Q: How does an antibody grip a surface where glutamates and an arginine sit among small hydrophobic side chains? Charges need partners when they lose water, while nonpolar patches need cover. That is the problem on large ribosomal subunit protein eL33 from Methanopyrus kandleri.

The target is: MSEVKRGVIVNYRMGRHTQDPRQCIIEFEGVESRSEAAQLIGKEVIWKHPETGKVIRGKVVDTHGNNGAVRVRFERGLPGQALGTEVTLK

The starting antibody Fv is: VH: QVQLVQSGAEVKKPGASVKVSCKGSGYTFTKYFMHWVRQAPGQRLEWIGEIYPSIDLPKYNQKFKGRVTLTVDISASTAYMELSSLRSEDTAVYYCARVVPIKGTGSYYFIWGQGTLVTVSS VL: DVVMTQSPLSLPVTPGEPASISCRSSQSLVDIFGNTYLNWYLQKPGQSPQLLIYGVSNRASGVPDRFSGSGSGTDFTLKISRVEAEDVGVYYCMQSLGFPITFGQGTKVEIK

Predicted structure:
Amino acid sequence: MSEVKRGVIVNYRMGRHTQDPRQCIIEFEGVESRSEAAQLIGKEVIWKHPETGKVIRGKVVDTHGNNGAVRVRFERGLPGQALGTEVTLK
Amino acid sequence: QVQLVQSGAEVKKPGASVKVSCKGSGYTFTKYFMHWVRQAPGQRLEWIGEIYPSIDLPKYNQKFKGRVTLTVDISASTAYMELSSLRSEDTAVYYCARVVPIKGTGSYYFIWGQGTLVTVSS
Amino acid sequence: DVVMTQSPLSLPVTPGEPASISCRSSQSLVDIFGNTYLNWYLQKPGQSPQLLIYGVSNRASGVPDRFSGSGSGTDFTLKISRVEAEDVGVYYCMQSLGFPITFGQGTKVEIK
Repeated sequence: MSEVKRGVIVNYRMGRHTQDPRQCIIEFEGVESRSEAAQLIGKEVIWKHPETGKVIRGKVVDTHGNNGAVRVRFERGLPGQALGTEVTLK
Repeated sequence: QVQLVQSGAEVKKPGASVKVSCKGSGYTFTKYFMHWVRQAPGQRLEWIGEIYPSIDLPKYNQKFKGRVTLTVDISASTAYMELSSLRSEDTAVYYCARVVPIKGTGSYYFIWGQGTLVTVSS
Repeated sequence: DVVMTQSPLSLPVTPGEPASISCRSSQSLVDIFGNTYLNWYLQKPGQSPQLLIYGVSNRASGVPDRFSGSGSGTDFTLKISRVEAEDVGVYYCMQSLGFPITFGQGTKVEIK
């Protein structure tokens, strides 16, 4: 099954008291529960730089909380302030 | 059932501001983008901007940058669009619209509010 | 901005006859996954726009099968196989791949 969903980076994952820009907390539109979020585990996530169009790929690695958010690990740290920027789910 | 109910028509003078409200019901307000679109009489639909309620960070059409502000009140399930420094060409019907993603297709569509007529005249 | 261009802008039709509306985009509407972000809306007089076609060719719920969409990349077509009186209004194509989201000029369909 292939589904393209629009997501928003809503927070960074904090590891050992530091911000880790490789991992982000993402809400995908219309995903409202942990069980729905769990269906996204393993799916590819694409971040596209709003100015340059450069692509950074990531993968959903886990659910986050009970309200549908997920944790995504990107292949490299996202440049600049990524909070509030959009991603696409493959 | 999903409903978007907008505030009533407004008459404004040039240079004033207007703030249109859009109350969403029948769905989880924080989990869907809210869009704003306008239509001047006899003109095409024109996208103003969008906001994702849970983070309150809007995106604007550059045409309106500096004059438009999108906000939400999550506790009231209400989105707001404020347009400042009004001109006669801002006379239009203003719509809020909620995205409905279509599973398995990569497409989506809007569910539209009833529209709010804003008239700007001296 | 992605410019959406519709043709024709005015389309008087005889009831029962076919109608065809073209929409061209200044850029491809296809994302890196191959999904195409082109929708068609009908705005009947005095109403909010209503969805007809999403993702180029998929009819929305409740839309009669006389409506069909086709196209790819930058060229898209909406067809009405047999126009009925209830089909009058302004038809818009919309792209949602790029921001700002943009609409075509509209095609006014009316009974002649």

A: Every structure and effect here comes from computational prediction, with nothing measured in a lab. Numbering runs sequentially along each chain, and each mutant is built on and compared with the best design so far, the template.

Q: The first mutant has heavy-chain P101V and F110G in CDR-H3, plus light-chain F33Y in CDR-L1. The proline grazes target Glu29, the heavy-chain phenylalanine has no lasting contact, and the light-chain one lies against target Val4, Ile46, Thr88 and Lys90. What happens?

A: It is predicted to bind better and becomes the template. Light-chain Tyr33 hydrogen-bonds to target Glu44 while still covering Ile46 and Lys90. The hydroxyl may help, though the heavy-chain edits, which make no stable contact, could act through loop shape.

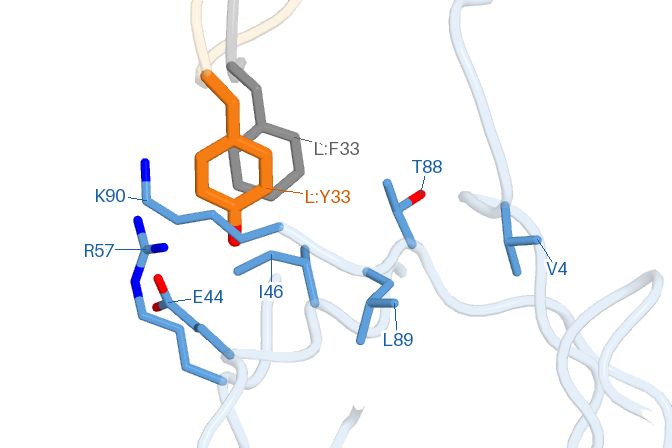
Light-chain F33Y, with the old side chain gray, the new one orange, and target residues including Glu44, Ile46 and Lys90 blue. The close-ups each come from a single predicted structure, whose polar contacts are dashed; a bond that most other predictions lack is treated as absent in the text.

Q: What about heavy-chain L57S and S107I with light-chain N35Y? The leucine, in CDR-H2, rests on target Gly84, the serine has no regular partner, and the asparagine brushes target Ser2.

A: This mutant ranks about the same, so the template stays. Heavy-chain Ser57 still meets target Gly84, heavy-chain Ile107 reaches target Arg6, and the tyrosine finds no firm contact. The added packing brings no evident net gain.

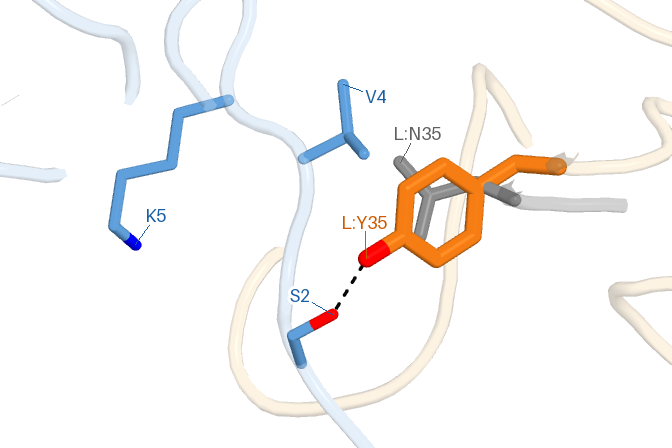
Light-chain N35Y beside target Ser2, Val4 and Lys5.

Q: And heavy-chain I55Y, K59Q and G106Q with light-chain I32Q? Heavy-chain Ile55 covers target Val8, Val10 and Gly84, and heavy-chain Lys59 pairs with target Glu86, though close to Arg6. The glycine skims target Glu3, and the light-chain isoleucine skims target Ile46 and Arg57.

A: It probably ranks worse and is set aside. The binder shifts, with the tyrosine against target Val10, Leu83 and Gly84, and the glutamines touching little. The lost salt bridge or the bulkier ring may be responsible.

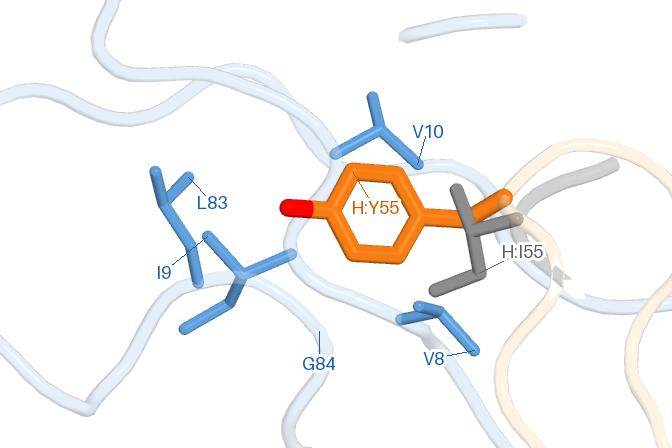
Heavy-chain I55Y with target Val8, Val10, Leu83 and Gly84.

Q: How do heavy-chain L57S, V99T and Y108A fare? The leucine sits on target Gly84, the valine just reaches target Glu29, and the tyrosine leans on target Glu3.

A: They are expected to enhance affinity, and all enter the template. Heavy-chain Thr99 hydrogen-bonds to target Glu29, the serine stays on target Gly84, and the alanine has no consistent partner. Heavy-chain Ser107 also gains a hydrogen bond to target Arg6. Threonine plausibly helps by offering the carboxylate a hydroxyl at about valine's size, but its effect is not isolated.

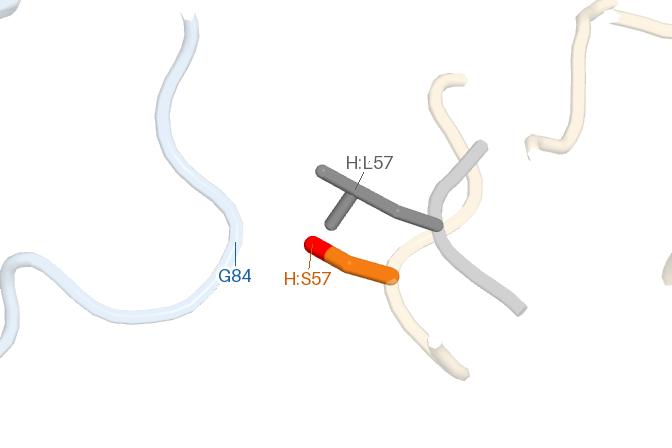
Heavy-chain L57S next to target Gly84.

Q: Take heavy-chain T105S and S107I with light-chain V30L and N35Y. The serine hydrogen-bonds to target Arg6, the asparagine grazes target Ser2 and Val4, and the other two lack lasting contacts. What follows?

A: The mutant is a slightly better predicted binder and takes over as the template. Heavy-chain Ile107 lies against target Arg6, and light-chain Tyr35 against target Val4. Extra nonpolar contact may help, yet both edits appeared earlier without a gain. The changed background could matter, as could the other two edits, which still make no regular contact.

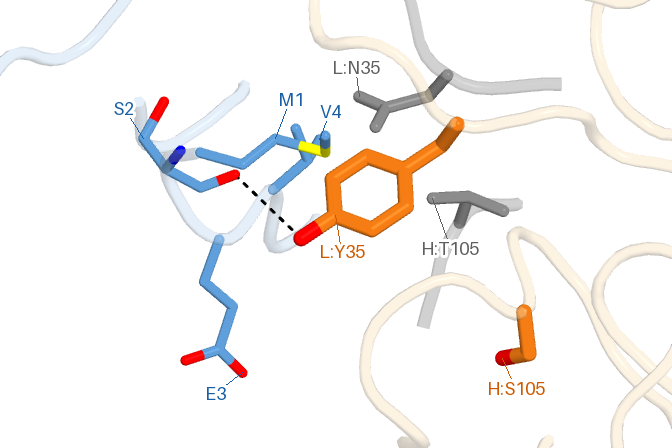
Light-chain N35Y and heavy-chain T105S near target Met1, Ser2, Glu3 and Val4.

Q: What of heavy-chain K31T and S54K with light-chain G34Y and Y35M? The lysine, in CDR-H1, forms a salt bridge with target Glu27 and contacts Gly30, Glu32 and Asn67. The serine hydrogen-bonds to target Glu27, the tyrosine covers target Val4, and the glycine has no partner.

A: Predicted binding is about unchanged, and the template stands. Heavy-chain Thr31 keeps only the backbone bond to target Gly30, while heavy-chain Lys54 takes up the bridge to target Glu27. The new light-chain residues touch little. One lysine may be compensating for the other.

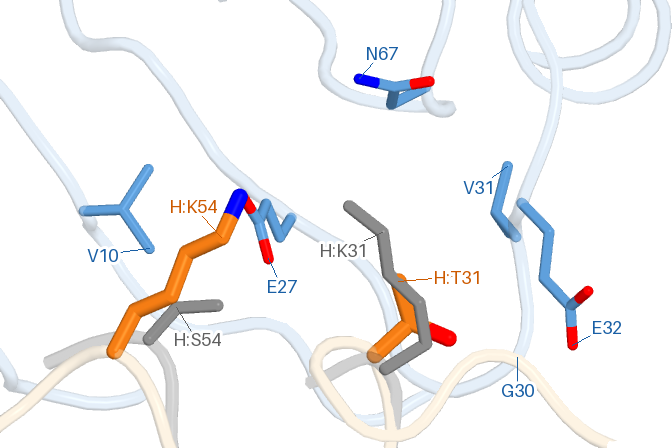
Heavy-chain K31T and S54K with target Glu27, Gly30, Glu32 and Asn67.

Q: Next come heavy-chain K103H and I107E with light-chain Y33F. The lysine rests on target Glu3, the isoleucine on target Arg6, and the tyrosine now on target Val4 and Lys90. How does that go?

A: It is predicted to bind worse. Heavy-chain Glu107 forms a salt bridge with target Arg6 but also approaches Glu86. The histidine hardly reaches target Glu3, and the phenylalanine meets target Ile46, Thr88 and Lys90. Repulsion between the glutamates may offset the new pairing, and losing the lysine could add to the cost.

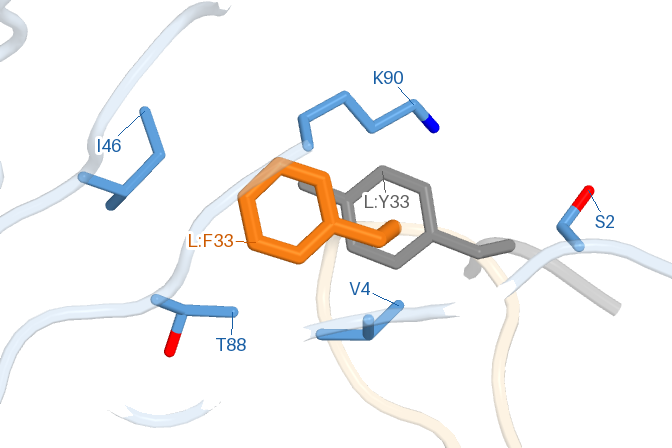
Light-chain Y33F among target Val4, Ile46, Thr88 and Lys90.

Q: Suppose the edits are heavy-chain S57W, V101Y and K103N with light-chain D31Y? In this template the serine hydrogen-bonds to the backbone of target Gly84, the valine and lysine touch target Glu29 and Glu3 respectively, and the aspartate has no stable contact.

A: This is a poorer predicted binder. The tryptophan keeps the backbone bond and spreads onto target Thr85 and Glu86, while the others engage the target's Ser2 to Lys5 stretch. However, heavy-chain Lys31, Tyr52 and Ile55 each lose some packing, which suggests that the added bulk disturbs the existing fit.

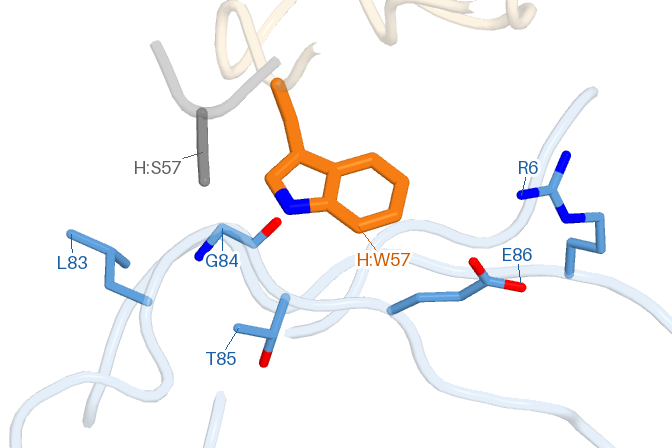
Heavy-chain S57W alongside target Gly84, Thr85 and Glu86.

Q: And heavy-chain T28P, T30D and F33N with light-chain Y33M? Heavy-chain Thr28 hydrogen-bonds to target Glu32, and heavy-chain Thr30 brushes target Glu27. The phenylalanine spans target Arg6, Val8 and Glu29, and the tyrosine meets target Val4 and Lys90.

A: They are expected to reduce affinity greatly. The asparagine hydrogen-bonds to target Glu29 but leaves Arg6 and Val8, the proline merely rests on target Glu32, and the methionine keeps the tyrosine's partners. The aspartate lies near target Glu27, which loses its bridge to heavy-chain Lys31. The missing ring and lost polar bonds are both plausible causes.

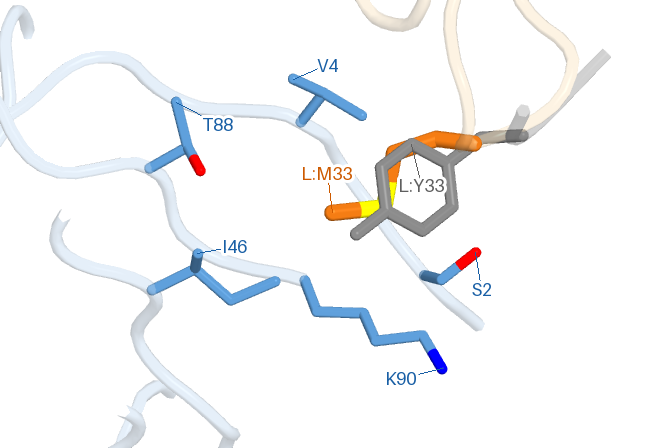
Light-chain Y33M with target Val4, Ile46 and Lys90.

Q: How about heavy-chain F33Y, S57L and I107T? These replace the ring on target Arg6, Val8 and Glu29, the serine bonded to target Gly84, and the isoleucine against target Arg6.

A: The mutant ranks worse. The tyrosine holds target Arg6 and Glu29 but loses Val8, the leucine touches target Gly84 without a hydrogen bond, and the threonine scarcely reaches target Arg6. Several modest losses may add up.

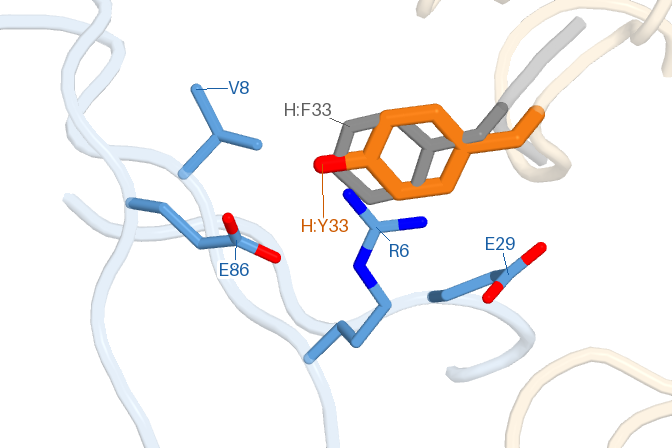
Heavy-chain F33Y amid target Arg6, Val8, Glu29 and Glu86.

Q: Consider heavy-chain F33H, Y52L and S57L with light-chain F99Y. Besides the same ring and serine, this changes a tyrosine that covers target Val8 and hydrogen-bonds to Glu27, and a light-chain phenylalanine grazing target Arg6 and Glu86. What is the result?

A: It is predicted to bind far worse. No reliable binding arrangement emerges, so new contacts cannot explain it. A reasonable guess is that the two original heavy-chain rings help seat the antibody.

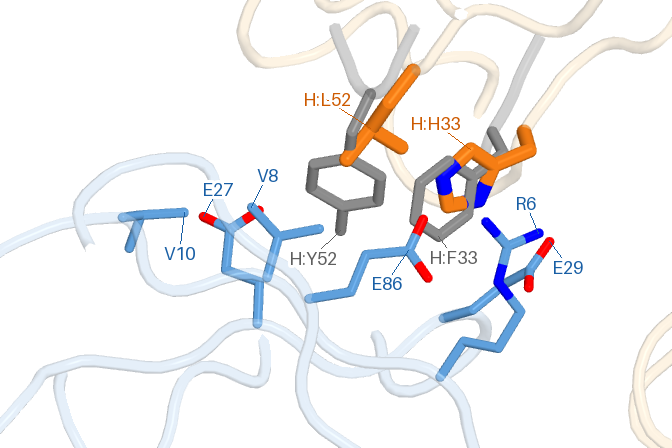
Heavy-chain F33H and Y52L with target Arg6, Val8, Glu27 and Glu29.

Q: What do heavy-chain S57A, V101P and A108Y do with light-chain Y33F? The serine bonds to target Gly84, the valine touches target Glu29, the alanine has no partner, and the tyrosine meets target Val4 and Lys90.

A: Expected affinity stays about level, so the template is kept. Heavy-chain Ala57 still rests on target Gly84, the proline makes only glancing contacts, and the new tyrosine makes none that last. The phenylalanine covers target Ile46 and Lys90. Small size may matter more than the hydrogen bond at heavy-chain position 57, and the light-chain hydroxyl looks dispensable here.

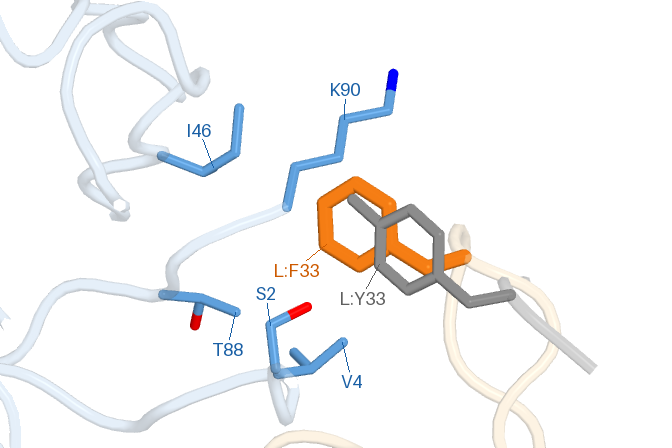
Light-chain Y33F near target Val4, Ile46 and Lys90.

Q: And heavy-chain S57L and G110F with light-chain L30V and F99Y? The serine bonds to target Gly84, the phenylalanine skims target Arg6 and Glu86, and the others make no regular contact.

A: The combination is expected to reduce affinity. Light-chain Tyr99 hydrogen-bonds to target Arg6, but heavy-chain Ile107 and Ile55 lose their packing, and heavy-chain Leu57 lacks the bond to target Gly84. Those losses may outweigh the gain, and the other two edits, still without partners, could act indirectly.

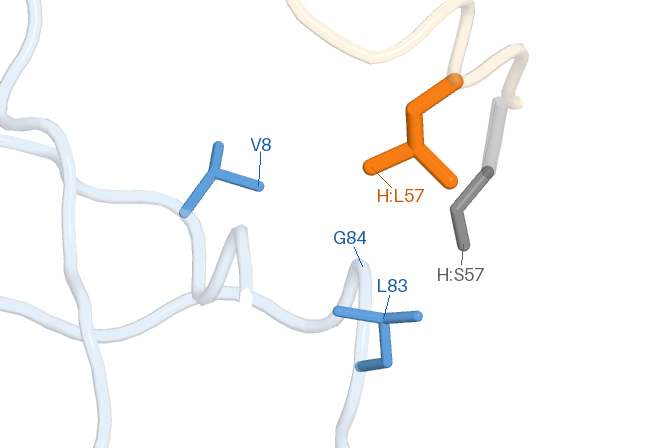
Heavy-chain S57L beside target Val8, Leu83 and Gly84.

Q: What happens with heavy-chain H35E, S54M and I55Y? The histidine brushes target Arg6, the serine hydrogen-bonds to target Glu27, and the isoleucine lies on target Leu83 and Gly84.

A: The result is a far poorer predicted binder. The glutamate forms a salt bridge with target Arg6, and the tyrosine extends onto target Val8 and Val10. But the methionine only grazes target Glu27, and heavy-chain Tyr32 loses its hydrogen bond to target Glu32. Lost bonds, crowding or the cost of burying a charge could each contribute.

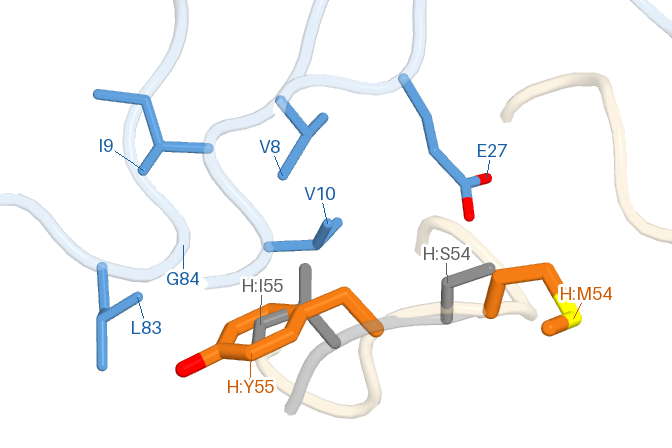
Heavy-chain I55Y and S54M with target Val8, Val10, Glu27 and Leu83.

Q: Which design comes out best overall?

A: It is the template carrying heavy-chain L57S, V99T, P101V, T105S, S107I, Y108A and F110G with light-chain V30L, F33Y and N35Y. It is predicted to bind far better than the start, and its interface is modelled with confidence.

Its sequence is: VH: QVQLVQSGAEVKKPGASVKVSCKGSGYTFTKYFMHWVRQAPGQRLEWIGEIYPSIDSPKYNQKFKGRVTLTVDISASTAYMELSSLRSEDTAVYYCARTVVIKGSGIAYGIWGQGTLVTVSS VL: DVVMTQSPLSLPVTPGEPASISCRSSQSLLDIYGYTYLNWYLQKPGQSPQLLIYGVSNRASGVPDRFSGSGSGTDFTLKISRVEAEDVGVYYCMQSLGFPITFGQGTKVEIK

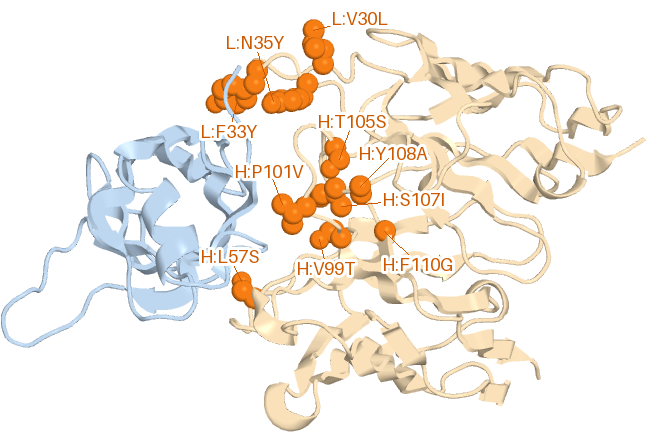
The whole final complex, with the target pale blue, the binder pale orange, and side chains that differ from the start as orange spheres.

Q: So what does this target want from a binder?

A: The edits come in groups, so single-position preferences are inferences. The predictions favor an aromatic core of heavy-chain Phe33 and Tyr52 over target Val8, surrounded by partners for the glutamates. Heavy-chain Lys31, Tyr52 and Ser54 serve target Glu27, although the lysine can apparently move to position 54. Heavy-chain Thr99 bonds to target Glu29, heavy-chain Thr28 and Tyr32 to target Glu32, and heavy-chain Lys59 to target Glu86.

They also favor heavy-chain Ile55 and a small residue at heavy-chain position 57 beside target Gly84, heavy-chain Ile107 along target Arg6, and rings at light-chain positions 33 and 35 near target Lys90 and Val4. They disfavor replacing the core rings, adding bulk at heavy-chain positions 55 or 57, and placing more acids near target Arg6, which already pairs with heavy-chain Glu50.